The binder in this example covers a mostly nonpolar patch of β-sheet on the thiamine biosynthesis protein ThiS from Verrucomicrobiales. Valine and isoleucine side chains form the middle of the patch, glutamates lie along one edge, and the site extends onto a C-terminal tail of alanines and glycines. The binder is an antibody Fv, made of a heavy and a light variable domain. All structures and outcomes described here are computed, and none is measured.

The target sequence is: MITLTINGEQQKVVKELSLGSLLINLGLGEKPVVVELNRQALSPSEFEEKILNDGDELEIITIAAGG

The starting design is: VH: QVQLVQSGAEVRKPGASVKVSCKASGDTSKPHADSWVRQAPGQGLEWMGSIYTIIDFIAYAQKFQGRVTITADESTSTAYMELSSLRSEDTAIYYCARLNIRKNAFDSWGKGTLVTVSS VL: DIQMTQSPSTLSASIGDRVTITCRASEGVSDELAWYQQKPGKAPKLLIYKASSLQSGAPSRFSGSGSGTDFTLTISSLQPDDFATYYCQQSDSFPFTFGGGTKLEIK

Computed backbone of the complex, before any changes:
């Protein structure tokens, strides 16, 4: 298990988890989101290739839905 | 800090189109959406749309659907707004603004481009 | 669309006064509310984001409060530089919408 900080809150996840898989697990796999990993913005094409490490800090921002 | 420089004032006849540019310089690395907000003379502010280039996502106000096109050229750090089928009520100052995605607010604004539509 | 209703539409006050401007959303917008200042002939300028966070470079006499539908911008001690029109704006749901504005006139 590794520990991530997601939007300021700690969460434990399995080792070798990709960012794309994390988003699916959070129910965000089909939603427009902006992700910063350790204060670096990532494009959606990077999500499946980026493997998360212990102590990683994520900001996940859901783009506003139509009202 | 980001500086937004807009193209100059435009005059058009009804039925024409106009395309306004907005070039960004300075610290442009933060996640943002390039956005367009207009203000008719003596009136309030009206959001037209935003392009979230990092995720290839565009939102338009439904009022302008079919008439507005927002694009961005990342190689020149320039966003564009094109408004077609112009009417006299489209006379306004057109601002580009950057939505800071973490703040979810427009923290940088261009000086505005006056578009006048007259017959 | 979420309608943003500002009051008052015009406010006259003296230098040193505490000024309060309100904004009401027709639907809940959580804390996704910003305040802008606009002077004649100038672009709007961000003052407050996320209902209560002060924008870098904005004077500390400005504060914001509220969540959901009812929001307040407060100027603790009015200064001559504060003559302007103020707009609230929600960014919870598309389309983003602005209030009608509050014109602050200094006596």
């Amino acid at each position: 298990m590794i520990t991530l900080t997601i939007n300021g809150e700690q969460q434990k996840v399995v080792k070798e988890l990709s960012l794309g898989s994390l988003l699916i697990n959070l129910g965000l796999g089909e939603k427009p989101v902006v992700v910063e990993l350790n204060r670096q913005a990532l494009s959606p094409s990077e999500f499946e290739e980026k493997i998360l490490n212990d102590g990683d800090e994520l900001e996940i921002i859901t783009i506003a839905a139509g009202g | 800090q980001v500086q937004l420089v807009q193209s100059g004032a435009e005059v058009r006849k009804p039925g024409a189109s106009v395309k306004v540019s907005c070039k960004a310089s300075g610290d442009t690395s933060k996640p943002h959406a390039d956005s367009w907000v207009r203000q008719a003379p003596g009136q309030g502010l009206e959001w037209m749309g935003s392009i979230y280039t990092i995720i290839d996502f565009i939102a338009y106000a439904q009022k302008f659907q079919g008439r507005v096109t927002i694009t961005a050229d990342e190689s020149t750090s320039t966003a564009y707004m094109e408004l077609s089928s112009l009417r006299s009520e489209d006379t306004a100052i057109y601002y580009c603004a950057r939505l800071n995605i973490r703040k979810n607010a427009f923290d940088s604004w261009g000086k505005g481009t006056l578009v006048t539509v007259s017959s | 669309d979420i309608q943003m209703t500002q009051s008052p539409s015009t406010l006259s006050a003296s230098i040193g006064d505490r000024v309060t401007i309100t904004c009401r959303a027709s639907e809940g917008v959580s804390d996704e509310l910003a305040w802008y200042q606009q002077k004649p002939g100038k672009a709007p300028k961000l003052l407050i984001y996320k209902a209560s966070s002060l924008q870098s470079g904005a004077p500390s006499r400005f504060s914001g409060s509220g969540s959901g539908t009812d929001f307040t911008l407060t100027i603790s001690s009015l200064q001559p530089d504060d003559f302007a029109t103020y707009y609230c704006q929600q960014s919870d749901s598309f389309p983003f919408t602005f209030g009608g504005g509050t014109k602050l006139e200094i006596k």

Residues are numbered sequentially along each chain, rather than by an antibody numbering scheme. Binder residues are marked heavy or light. Each new design is made from the best one so far, called the reference, and is compared with it.

At the start, the heavy chain covers the sheet. Heavy P31, in CDR-H1, rests against target V34 and E36. In CDR-H2, heavy Y52 and F57 meet target I63, heavy I54 meets target L42, and heavy I55 lies among target P32, V34, P44 and I63. In CDR-H3, heavy I101 touches target V34 and I61. Heavy R102 forms a salt bridge with target E36 and lies against target E59 and I61, though it is also near the like charge of target R39. Light F94 and F96, in CDR-L3, hold the tail.

The first design carries heavy Y52Q and is predicted to bind much more weakly than the reference. Tyrosine lays its ring against target I63, whereas with glutamine no reliable model of the complex emerges. A flexible amide is probably a poor substitute for a broad, flat surface against a hydrocarbon side chain.

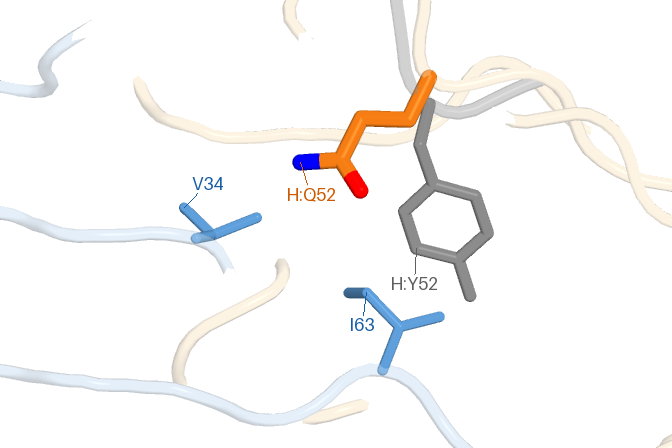
Heavy Y52Q, laid onto the reference pose near target V34 and I63, with the old side chain in gray, the new one in orange and target residues in blue. The close-ups each come from a single predicted structure, whose polar contacts are dashed; the description keeps to bonds found in a majority of the models.

Heavy I55G scores far below the reference. The isoleucine fills the space among target P32, V34, P44 and I63, and without it the binder cannot be placed with confidence. Glycine removes the whole side chain and makes the backbone more flexible, so it may both leave a cavity and loosen the loop.

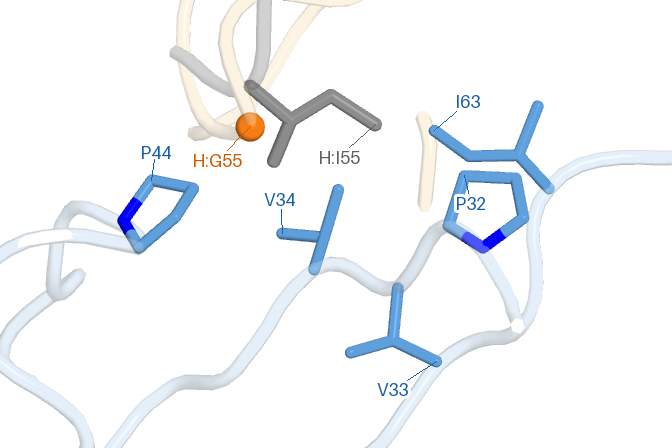
Heavy I55G, with target P32, V33, V34, P44 and I63.

With light D92E, the design scores about level with the reference. Aspartate only grazes target A64 and A65, and glutamate does the same. The mutation adds a methylene group and keeps the negative charge, for which this part of the tail offers no charged side chain as a partner. The reference is unchanged.

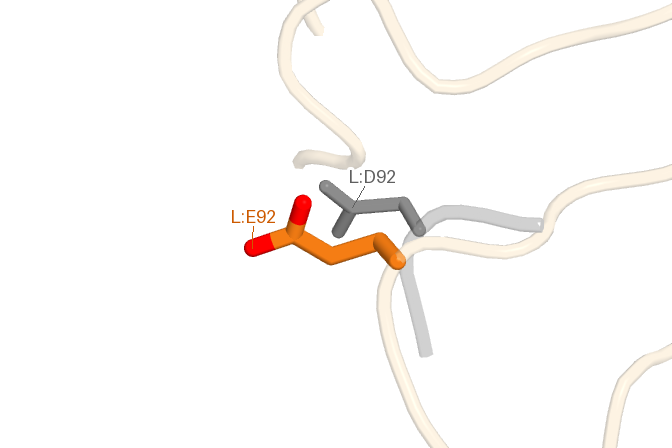
Light D92E, with no target residue close enough to be drawn.

Heavy Y52N is predicted to bind far worse. The ring that meets target I63 is again replaced by an amide, this time a shorter one, and the position of the binder again becomes uncertain. Since two amide lengths give the same outcome, the loss of the large aromatic surface is the likely cause.

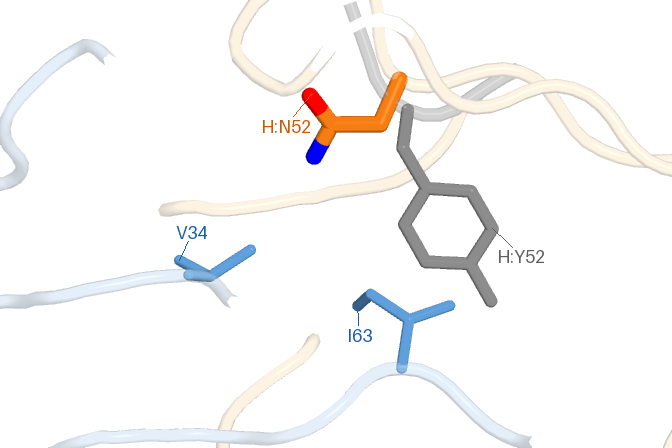
Heavy Y52N, laid onto the reference pose, with target V34 and I63.

Light S93N leaves predicted binding essentially unchanged. Serine brushes target A64 and G66, while asparagine brushes target A64 and A65. One small polar residue at the rim of the interface has replaced another, and neither makes a substantial contact here. Serine stays in the reference.

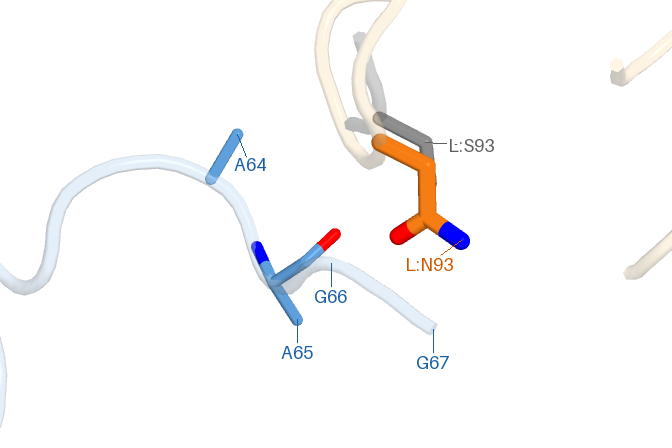
Light S93N, with target A64, A65, G66 and G67.

The design with light F94S also scores on a par with the reference. Phenylalanine lies against target I63, A64 and G66, and its backbone forms a hydrogen bond with that of target G67. Serine gives up these interactions and touches target A65 instead. Meanwhile, heavy I55 gains contact with target V33, and heavy F57 with target A65. The glycine-rich tail may be able to resettle, with the new contacts offsetting the lost ones. An extensive set of contacts therefore need not make a residue indispensable. The mutation is not carried forward.

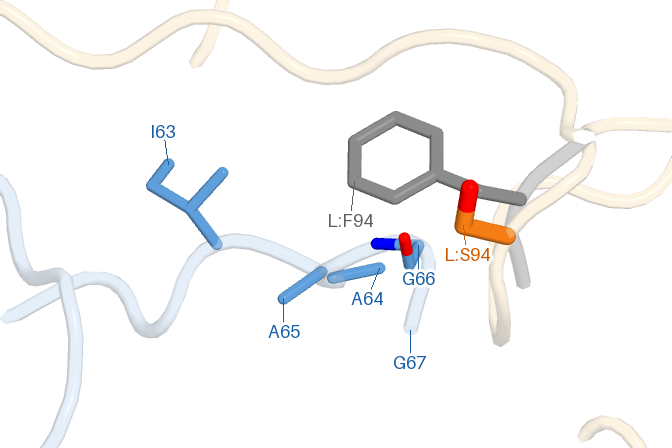
Light F94S, with target I63, A64, A65, G66 and G67.

Heavy I54L is predicted to bind more tightly, and this design becomes the reference. Isoleucine touches target L42, whereas leucine touches target S43, and the neighboring heavy I55 now reaches target V33. The two side chains have the same size and similar hydrophobicity, but leucine branches one carbon farther from the backbone. That shape may let CDR-H2 seat more comfortably. The contact with target V33 is unlikely to be the whole explanation, since it also appears with light F94S, which brings no gain.

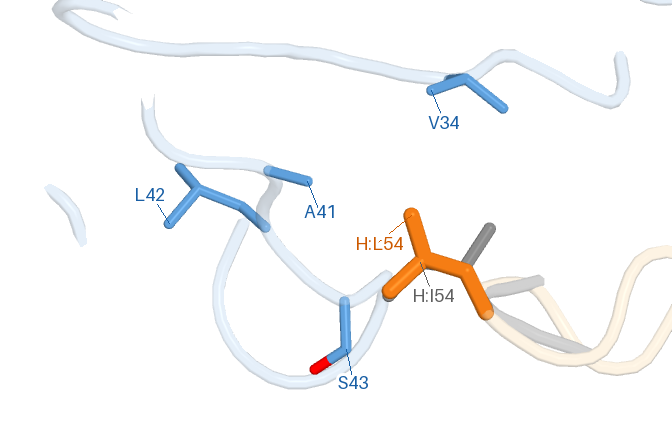
Heavy I54L, with target V34, A41, L42 and S43.

Heavy V55, introduced by the mutation I55V, scores below the new reference. Isoleucine now sits firmly against target P32, V33, V34 and P44, while valine only skims target V33, V34, P44 and I63. Valine retains the branching and nonpolar character of isoleucine but is one carbon shorter. The loss is milder than that seen with glycine, which suggests that this position depends on how fully the side chain fills the space.

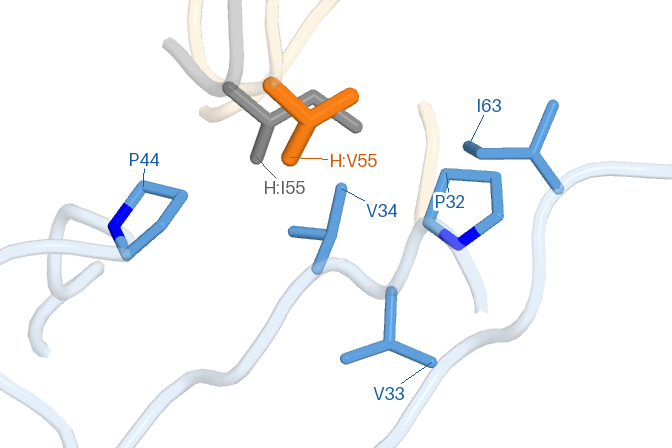
Heavy I55V, with target P32, V33, V34, P44 and I63.

For heavy I101W, predicted binding is much weaker. Isoleucine fits against target V34 and I61 in the middle of the sheet, but the tryptophan design yields no dependable arrangement of the complex. Both residues are hydrophobic, so size and shape are the likely difficulty. A rigid indole may have too little room here and hold the surrounding loops away from the target.

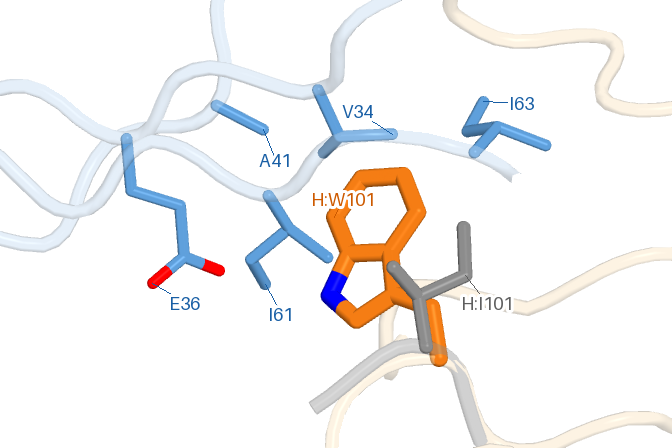
Heavy I101W, with target V34, E36, A41, I61 and I63.

Heavy L54K scores far below the reference. Leucine rests against target S43, and with lysine the binder no longer settles into a trustworthy pose. Although serine is polar, the surrounding target residues V34, A41 and L42 are not. Shielding a charged amino group from water in such a setting would be costly, which may explain why isoleucine and leucine both suit the position better.

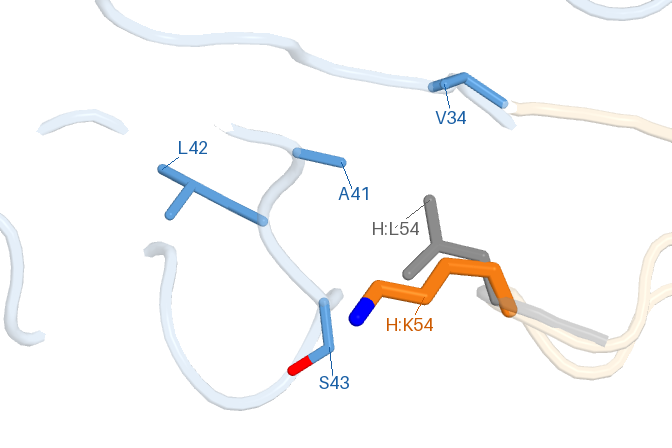
Heavy L54K, with target V34, A41, L42 and S43.

The design carrying light S91W is predicted to bind worse. Serine makes only glancing contact with target A64, and tryptophan, for all its size, makes no consistent contact with the target. The adjacent light D92 does gain backbone hydrogen bonds with target A65 and G66, so the contacts alone do not explain the decline. One possibility is that the bulky ring strains the packing within the antibody.

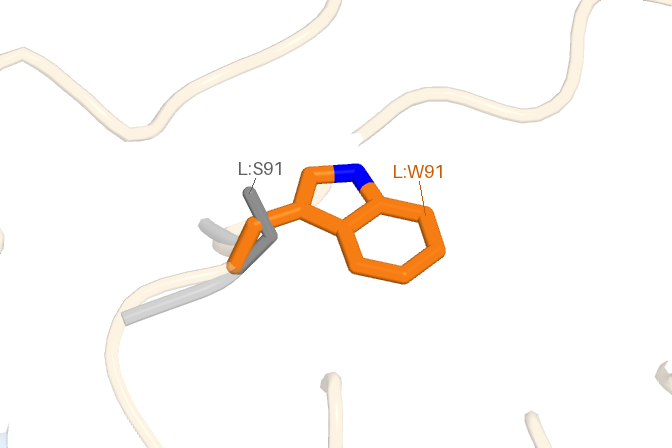
Light S91W, with no target residue close enough to be drawn.

Heavy I55T is predicted to bind far more weakly. In place of the isoleucine contacts with target P32, V33, V34 and P44, there is no well-defined complex. Valine makes a useful comparison, because threonine has nearly the same shape but bears a hydroxyl in place of one methyl group. The greater loss with threonine suggests that polarity adds a penalty to that of underfilling this nonpolar site.

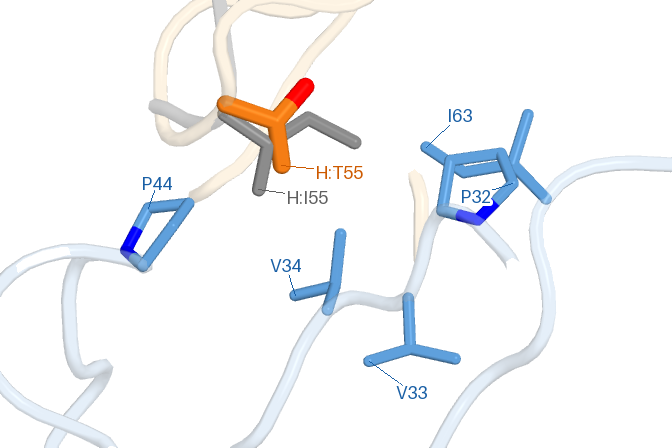
Heavy I55T, with target P32, V33, V34, P44 and I63.

Heavy Y52N, now made in the reference that contains heavy L54, again scores far lower. As before, replacing the ring that touches target I63 leaves the placement of the binder unresolved. The improvement two residues along the loop does not appear to lessen the need for the tyrosine.

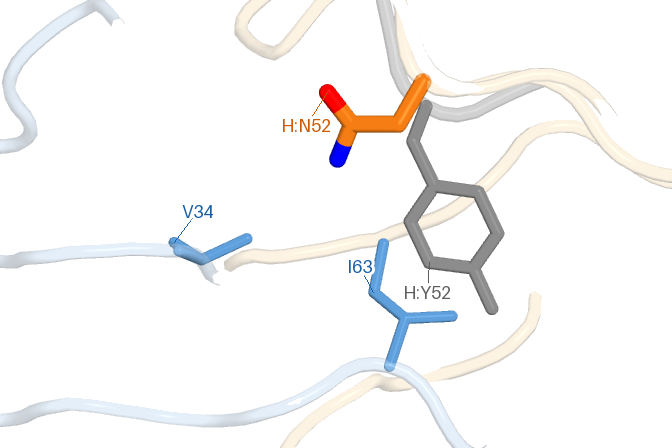
Heavy Y52N in the heavy L54 background, with target V34 and I63.

Light D92Y scores above the reference and is carried forward with heavy I54L. Where aspartate hardly reaches target A64 and A65, tyrosine lies against target A65 and G66 and forms backbone-to-backbone hydrogen bonds with both. Light S93 also comes into close contact with target G66. Alanine and glycine leave the main chain exposed, so a flat ring can approach it closely.

These hydrogen bonds do not involve the tyrosine hydroxyl, and they also appear with light S91W, which scores lower. The benefit may therefore lie in combining them with close packing. Removing the negative charge could contribute too, since glutamate at this position makes no difference.

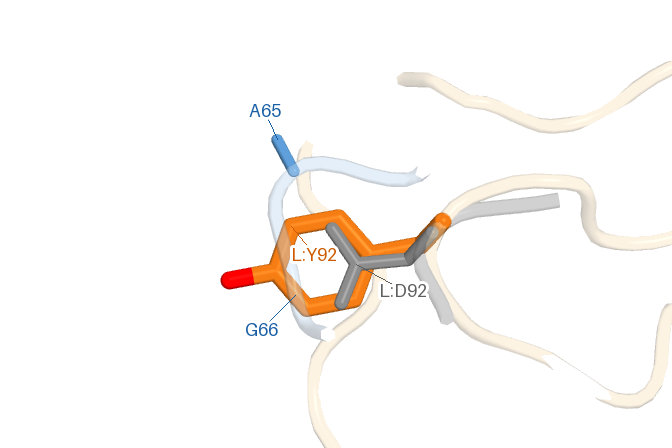
Light D92Y, with target A65 and G66.

With heavy P31L, the design is predicted to bind better and becomes the reference. Proline and leucine both touch target V34 and E36, and heavy R102 loses its contact with target E59, so the pattern of contacts gives no clear reason for the gain. Leucine may cover the valine and the aliphatic part of the glutamate more fully, or the removal of proline may let CDR-H1 relax.

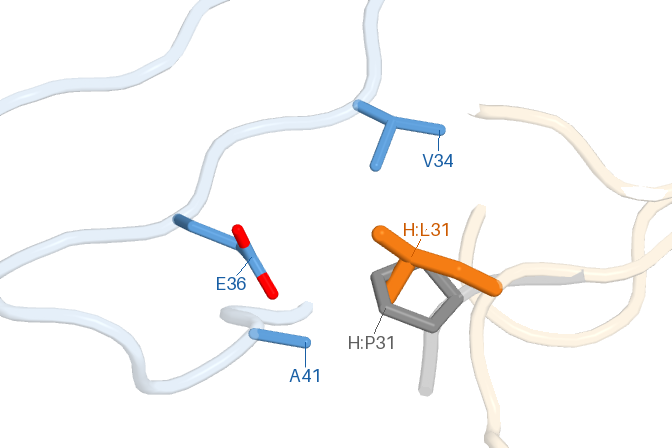
Heavy P31L, with target V34, E36 and A41.

Heavy I58T scores about the same as the reference. Neither isoleucine nor threonine makes lasting contact with the target, and the mutation is not retained. The same substitution at heavy position 55, in the same loop, causes a large predicted loss. The cost of a polar group evidently depends on what the side chain faces.

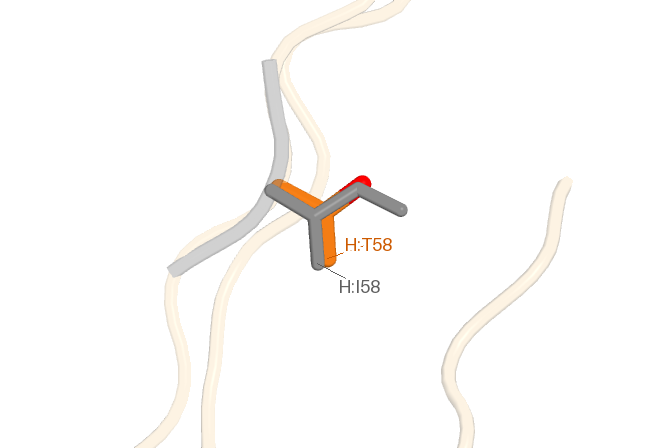
Heavy I58T, with no target residue close enough to be drawn.

The best design overall combines heavy P31L/I54L with light D92Y. It is predicted to bind much more tightly than the starting design, and its interface is modelled with confidence.

Its sequence is: VH: QVQLVQSGAEVRKPGASVKVSCKASGDTSKLHADSWVRQAPGQGLEWMGSIYTLIDFIAYAQKFQGRVTITADESTSTAYMELSSLRSEDTAIYYCARLNIRKNAFDSWGKGTLVTVSS VL: DIQMTQSPSTLSASIGDRVTITCRASEGVSDELAWYQQKPGKAPKLLIYKASSLQSGAPSRFSGSGSGTDFTLTISSLQPDDFATYYCQQSYSFPFTFGGGTKLEIK

In this model, heavy L54 lies against target A41, so its exact partner varies between designs. Heavy F57 touches target P32 as well as I63, and heavy R102 keeps its salt bridge with target E36. Light S93 forms a hydrogen bond to the backbone of target G67.

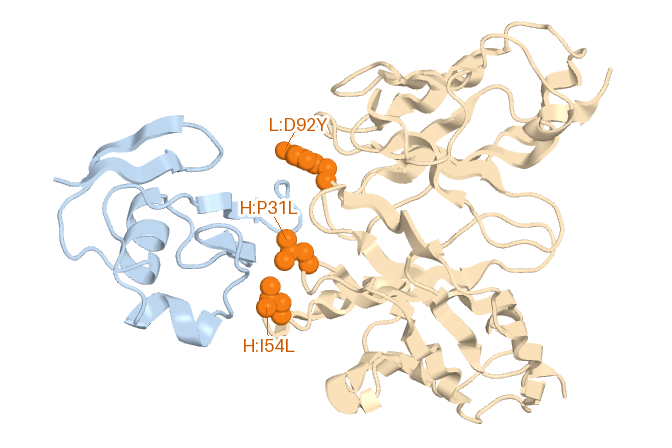
The whole final complex, with the target in pale blue, the binder in pale orange and the side chains that differ from the start as orange spheres.

For this target, the predictions favor closely fitted nonpolar side chains over the sheet. Heavy position 55 does best with isoleucine against target P32, V33, V34 and P44, heavy 52 with tyrosine against target I63, and heavy 101 with isoleucine against target V34 and I61. Leucine is preferred at heavy 31 and 54. The salt bridge from heavy R102 to target E36 is present in both the starting and final models, though no mutation tests its value. Along the tail, the predictions favor tyrosine at light 92, with close packing and backbone hydrogen bonds, while light 93 and 94 tolerate the substitutions tried. They weigh against amides at heavy 52, a smaller or polar residue at heavy 55, lysine at heavy 54, and tryptophan at heavy 101 or light 91.